# Swapping side chains on a minibinder against a DUF4358 protein

The surface covered by this binder lay mostly in loops of the target, a DUF4358 domain-containing protein from Bacillales. It offered methionine, leucine and valine side chains, a neighboring aromatic pair, and polar and charged groups among them.

Target sequence: MADEMLERVKQPMLIEMKIDQLKDTYGLDPALLEEFTVRYPLMNVKTNEIAIFKVKDEKEIATVKLAIEKRATVVQKQFEFYLPDQYENAKNYKIITNGKYVLFLISESADELGKAFSTFFKTS

Starting binder, 65 residues in two helices: NSEEEAEAEEALSELIDNVAEDIASGIRILAAASDDNREEVAEDLQRMIRAHRELMRLRARRRAQ

Structure prediction before any mutation:
Amino acid sequence: MADEMLERVKQPMLIEMKIDQLKDTYGLDPALLEEFTVRYPLMNVKTNEIAIFKVKDEKEIATVKLAIEKRATVVQKQFEFYLPDQYENAKNYKIITNGKYVLFLISESADELGKAFSTFFKTS
Amino acid sequence: NSEEEAEAEEALSELIDNVAEDIASGIRILAAASDDNREEVAEDLQRMIRAHRELMRLRARRRAQ
């Protein structure tokens, strides 16, 4: 899913977050999740982030959304006086929910990434 | 007021220190970069160095006032 989105929509260089980083960065217990993928910048000069969380139970969607909003605030504060274009990028984040999936986007191309995400839920 | 200026000075100095640490890490990343990624890493590192200089200039201006 994430790799296919990144093939379709150009991004800066991103790396994968490991499971032991999830709690420190998002405050999320991995036990709530069936799967997750988080891609974030190799160099701490960009705010681009792509996160896909699949919860085990739809009741946990609200928990994930709250964690995402806290993460977005942290990123915004880190860049507010550092790099204005990256700060604006982080302020324009998006959250998209589909079934048990929650997508979090900080990107100049968030609309295209959201559309790419939606294609995984279509039938043809 | 002087309390708000002291807090801004501390926040600015903390940011300057954090960017300096990121530059040091970026130099190590550049040294290990693949041929495909080296140009992007170098460009990002140059942005950090330039931003670091601008933050230091800002701090110097505020201290001179």

On the binder's first helix, Leu15 and Val19 met the target's aromatic patch, Phe81 and Tyr82, while Asp22 hydrogen-bonded to target Asn44. The second helix ran past target Met13, Met43 to Lys46, and Tyr82.

Nothing was measured in a lab: all structures were predicted, and each effect was judged from the computed interface. Each design was made from the best one so far, called the template. Swaps always refer to binder residues.

## L15Q, L45K and L55F

Leu15 rested against target Phe81 and Tyr82. On the second helix, Leu55 grazed the same rings and Leu45 grazed target Met43. The modeled complex suggested that these swaps greatly loosened binding, and they were dropped. No reliable binding position emerged. Losing leucine against the rings may have mattered, but no swap was tested alone.

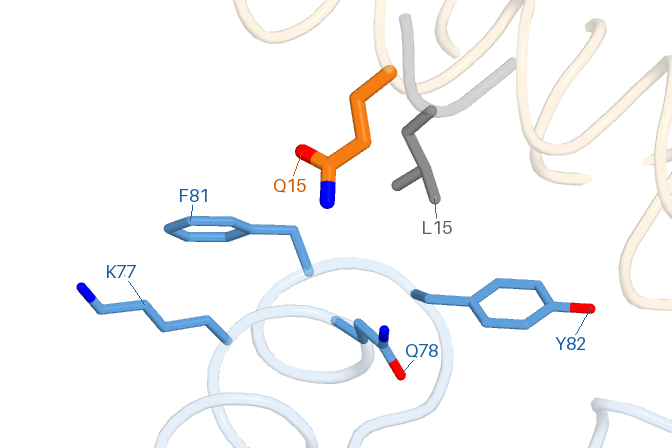
L15Q overlaid on the template's pose near target Phe81 and Tyr82, with the old side chain gray, the new one orange and target residues blue. Only one of the repeated predictions is pictured each time, with dashes for its possible hydrogen bonds; only those that persist from model to model count as bonds in the text.

## D44F

Asp44, on the second helix, touched target Met43 and Val45 and formed a salt bridge with Lys46. With D44F applied, predicted binding fell sharply, and the template stood. The binder's placement became uncertain, plausibly because phenylalanine added bulk and could not pair with the lysine's charge.

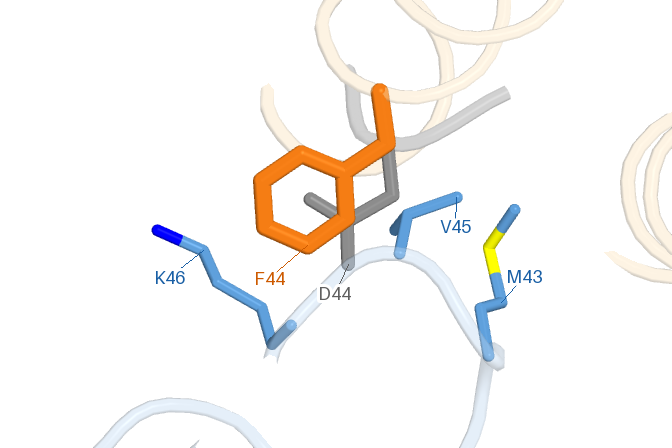
D44F beside target Met43, Val45 and Lys46.

## R47F

Arg47, one turn farther along, formed a salt bridge with target Asp85. Given R47F, the model expected much weaker binding, so arginine stayed. No dependable complex was found. An uncharged ring probably suited this charged neighborhood poorly.

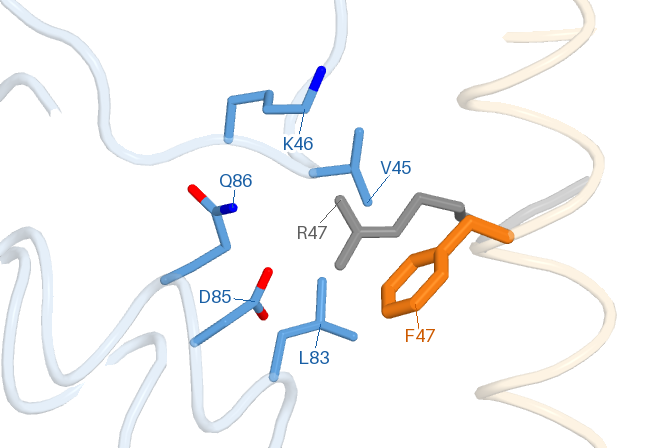
R47F overlaid on the template's pose near target Val45, Lys46 and Asp85.

## E10I

Glu10, on the first helix, had no consistent contact with the target. The modeled complex suggested that E10I left binding about the same, and it was not kept. Isoleucine found no partner either, which likely explained the indifference.

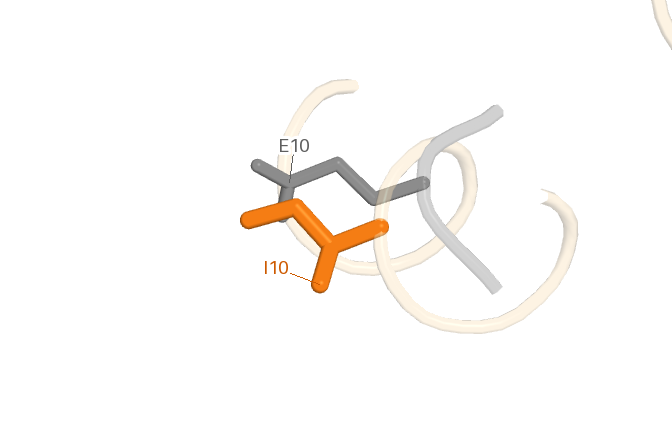
E10I, with no target residue close enough to draw.

## A51L

Ala51, on the second helix, sat against target Tyr82. When A51L was applied, computed binding dropped steeply, so alanine remained. The binder could not be placed with confidence. Both residues are nonpolar, so size was the likely problem: a space that fits a methyl group may not fit leucine.

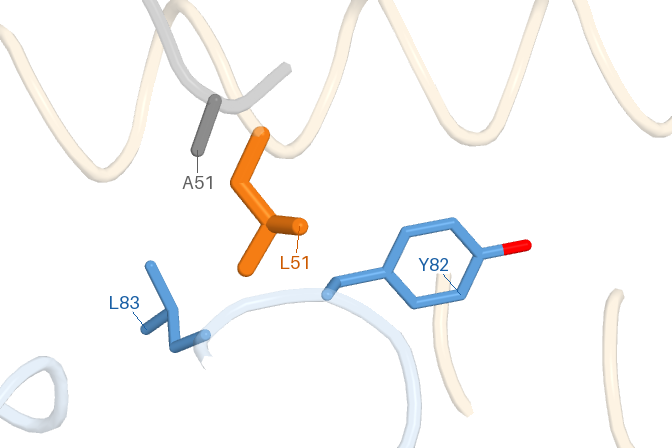
A51L beside target Tyr82 and Leu83.

## V19T, E40N and R47F

Val19 touched target Tyr82, Glu40 on the second helix lay against target Met13 and hydrogen-bonded to its backbone, and Arg47 paired with target Asp85. Given these swaps, the model expected greatly diminished binding, and none was kept. The arrangement of the complex was unclear. R47F alone had been very costly, so this design said little about the other two.

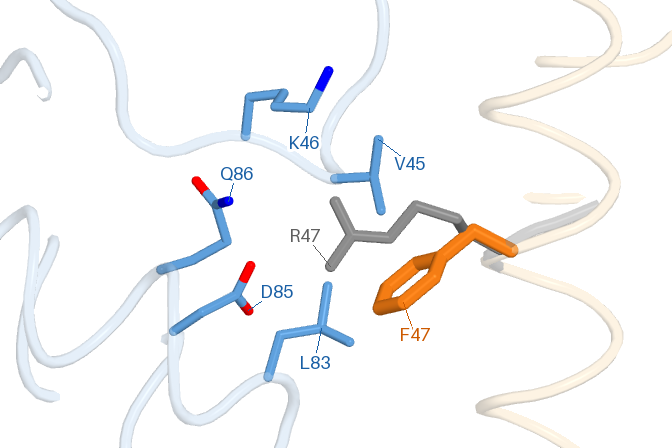
R47F overlaid on the template's pose near target Lys46, Leu83 and Asp85.

## L58Q

Leu58, late in the second helix, made no lasting target contact. The modeled complex suggested that L58Q tightened binding, and this design became the template. Gln58 also stayed off the target, although binder Arg47 now leaned on target Val45. Glutamine may have suited an exposed position better, but the contacts gave no direct explanation.

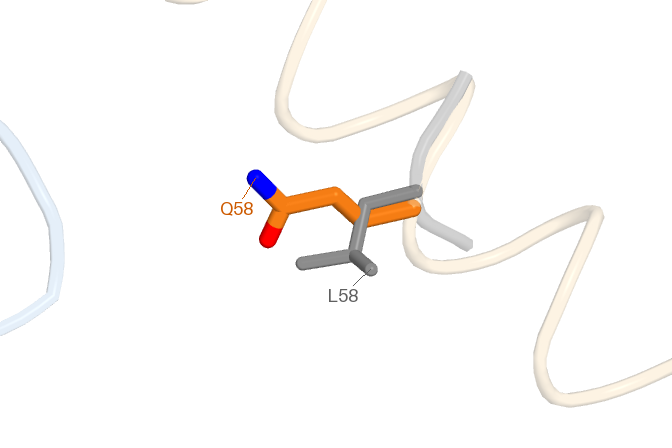
L58Q, with no target residue within drawing distance.

## E14R, A24R and D44F

Glu14 and Ala24, on the first helix, had no regular target partners, while Asp44 met target Met43, Val45 and Lys46. With all three swaps applied, predicted binding went far down, and the template was unchanged. No trustworthy placement remained. D44F was the likeliest cause, having done the same alone.

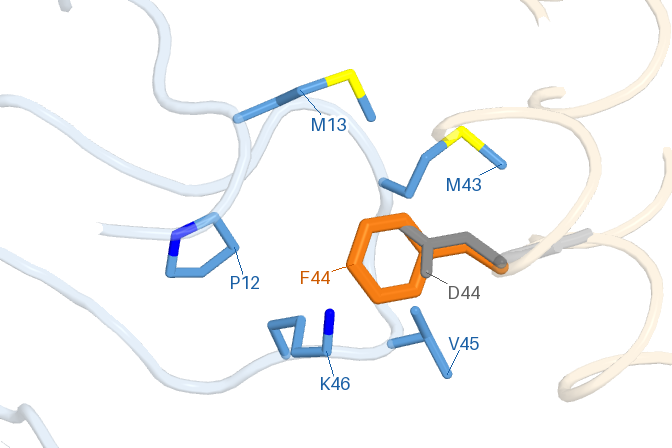
D44F overlaid on the template's pose near target Met13, Met43, Val45 and Lys46.

## I29T

Ile29, on the first helix, lay against target Leu42 and Met43. Given I29T, the model expected essentially unaltered binding, and the template kept isoleucine. Threonine touched the same residues, perhaps because its similar branching and its methyl group preserved enough of the fit.

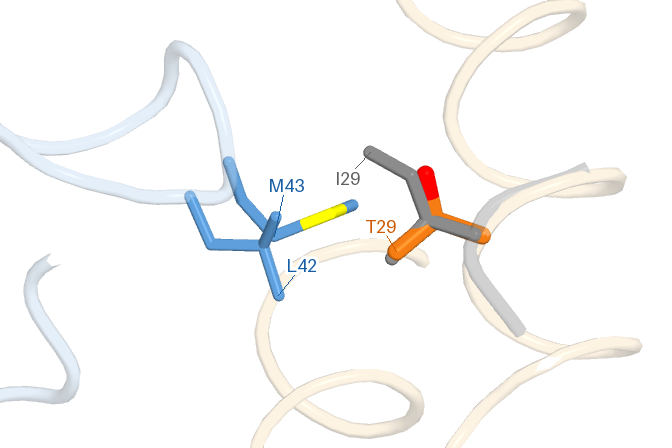
I29T beside target Leu42 and Met43.

## M48R

Met48, midway along the second helix, nestled against target Met43, Asn44 and Val45. The prediction suggested that M48R loosened binding greatly, and it was discarded. The binder had no well-defined position. Arginine probably forced a charge into a snug, largely nonpolar site.

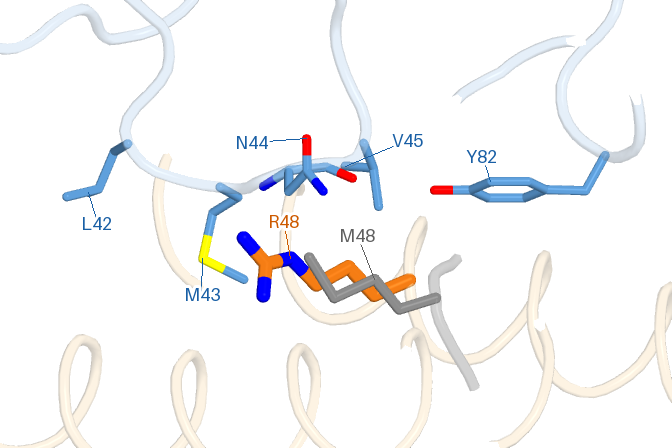
M48R beside target Met43, Asn44, Val45 and Tyr82.

## N18R

Asn18, on the first helix, did not consistently reach the target. Once N18R was applied, predicted binding went up, giving a new template. Arg18 lay against Gln78, in a target helix, and hydrogen-bonded to its backbone. The longer side chain apparently spanned a gap that asparagine could not.

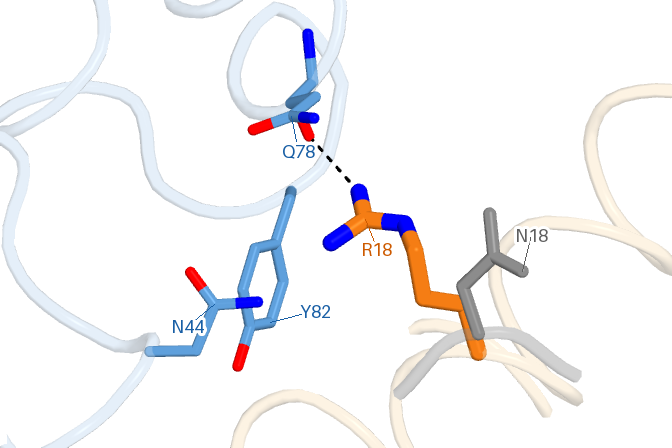
N18R beside target Asn44, Gln78 and Tyr82.

## E7R, E14R and E54R

Glu7 and Glu14 on the first helix and Glu54 on the second all lacked stable target contacts. Given arginine at each, the model expected improved binding, and all three entered the template. Only Arg54 engaged the target, hydrogen-bonding to the backbone of Tyr82. Arginine can donate to a backbone carbonyl where glutamate cannot, but that bond's contribution could not be separated from the other swaps or the shift in overall charge.

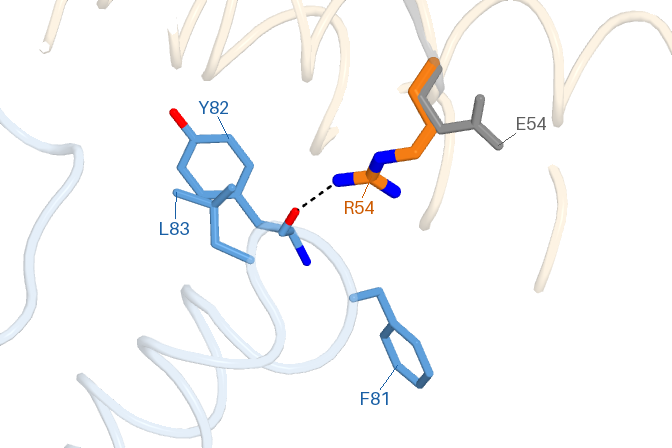
E54R beside target Phe81, Tyr82 and Leu83.

## D44F on the updated template

Asp44 still touched target Met43 and Val45 and paired with Lys46. The modeled complex suggested that D44F loosened binding, so aspartate stayed. This time the binder held a defined position, with Phe44 against all three residues. However, the salt bridge was gone, and binder Asp22 and Met48 lost their packing against target Asn44. The newer template may have cushioned the swap, but the ring still seemed a poor substitute for a small, charged partner.

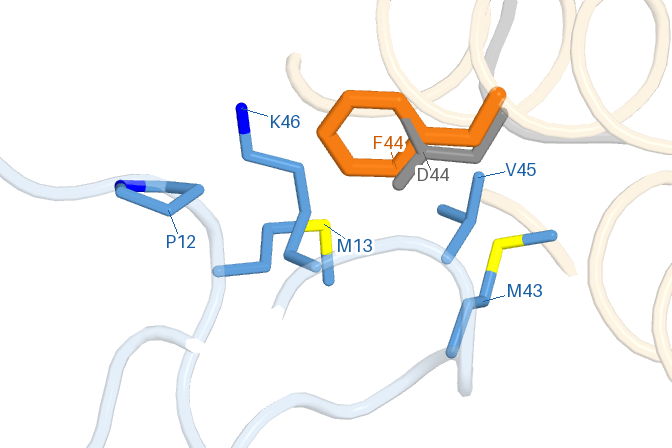
D44F beside target Pro12, Met13, Met43, Val45 and Lys46.

## E10I on the updated template

Glu10 remained without a regular target partner. With E10I applied, computed binding stayed roughly flat, and the swap was left out. Ile10 again made no lasting contact, consistent with a position outside the interface.

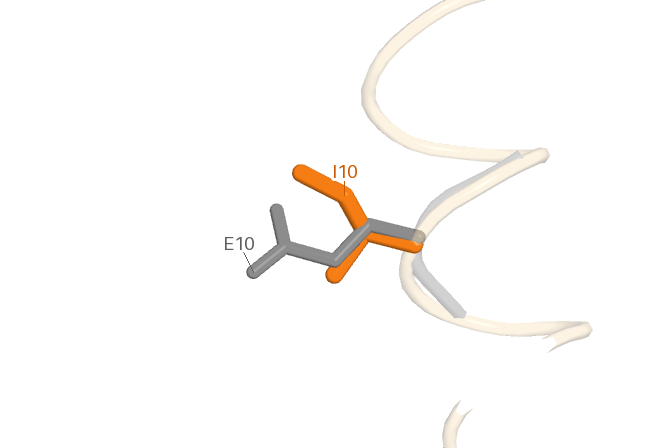
E10I, with no target residue near enough to show.

## L15I, L45M and M48S

Leu15 met target Phe81 and Tyr82, Leu45 brushed target Met43, and Met48 covered target Met43 to Val45. Given these swaps, the model expected far weaker binding, and the template stood. No convincing complex emerged. Serine may have left a hollow where methionine had been, though the two milder swaps could also have contributed.

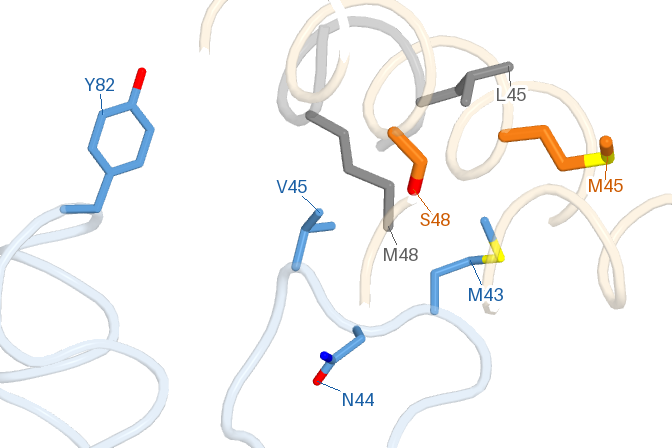
M48S and L45M beside target Met43, Asn44, Val45 and Tyr82.

## R18E

Arg18 rested on target Gln78 and hydrogen-bonded to its backbone. The modeled complex suggested that R18E loosened binding, so arginine was retained. Glu18, like the original asparagine, made no persistent contact. Together, the variants implied that this position needed both reach and a hydrogen-bond donor.

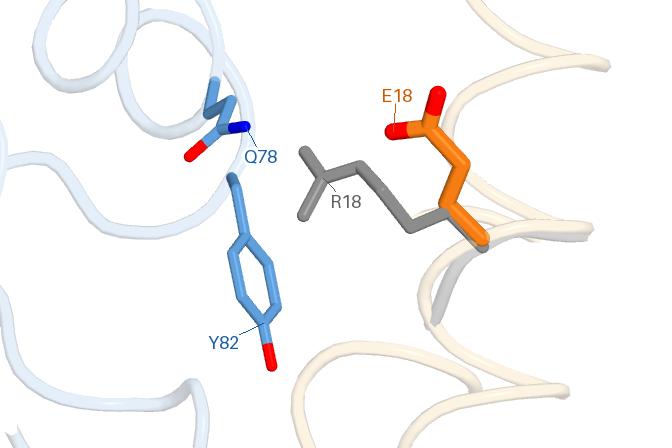
R18E beside target Gln78 and Tyr82.

## S13T, E21R and A24R

Ser13, Glu21 and Ala24, all on the first helix, had no sustained target contacts. When these swaps were applied, predicted binding rose, and the design became the template. None of the new residues engaged the target, and binder Arg47 lost a contact with target Leu83. The contacts did not explain the gain.

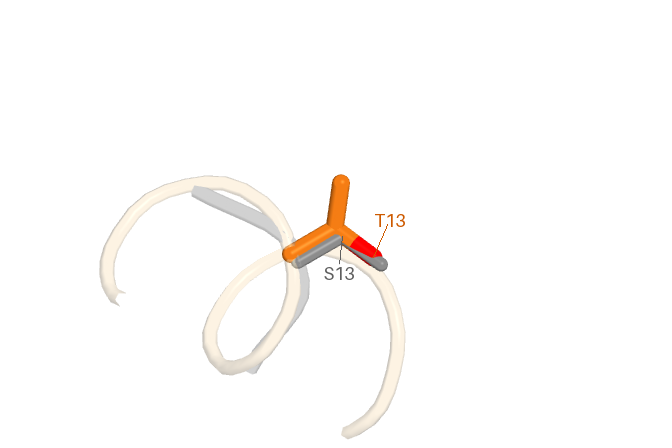
S13T, with no target residue close enough to draw.

## What this target wants from a binder

The last design was the best overall, with predicted binding far better than at the start and a confidently modeled interface. It carried E7R, S13T, E14R, N18R, E21R, A24R, E54R and L58Q.

Final sequence: NSEEEARAEEALTRLIDRVARDIRSGIRILAAASDDNREEVAEDLQRMIRAHRRLMRQRARRRAQ

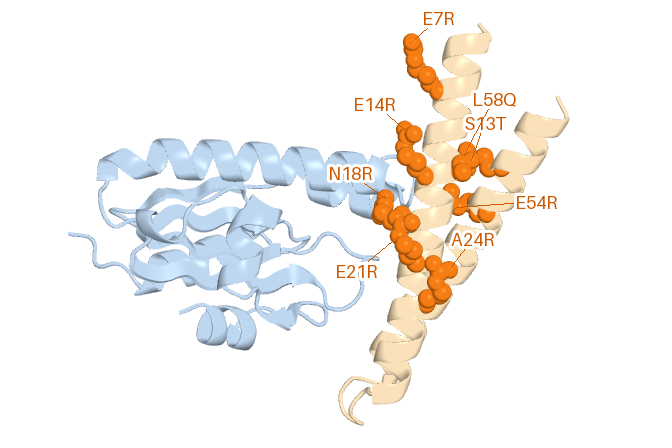
The whole final complex, with the target pale blue, the binder pale orange and side chains that differ from the start as orange spheres.

The predictions favored keeping the nonpolar center: binder Leu15, Val19 and a small Ala51 against the target's Phe81 and Tyr82 patch, Met48 against target Met43 to Val45, and Val41 against target Met43. Binder position 29 accepted either isoleucine or threonine.

Around that center, they favored polar partners. Binder Asp44 and Glu40 paired with target Lys46, Glu40 also bonded to the backbone of target Met13, and Asp22 bonded to target Asn44. Long donors at binder positions 18 and 54 reached the target backbone at Gln78 and Tyr82, though only position 18 was tested alone. Designs that added arginines outside the interface along with other retained swaps also fared well, for unresolved reasons.

The predictions disfavored leucine at binder position 51, arginine at 48, glutamate at 18, and phenylalanine at 44 or 47. Binder Arg47 ended against target Val45, near the like charge of Lys46 and without its early bridge to Asp85, so its value may not have rested on that bridge alone.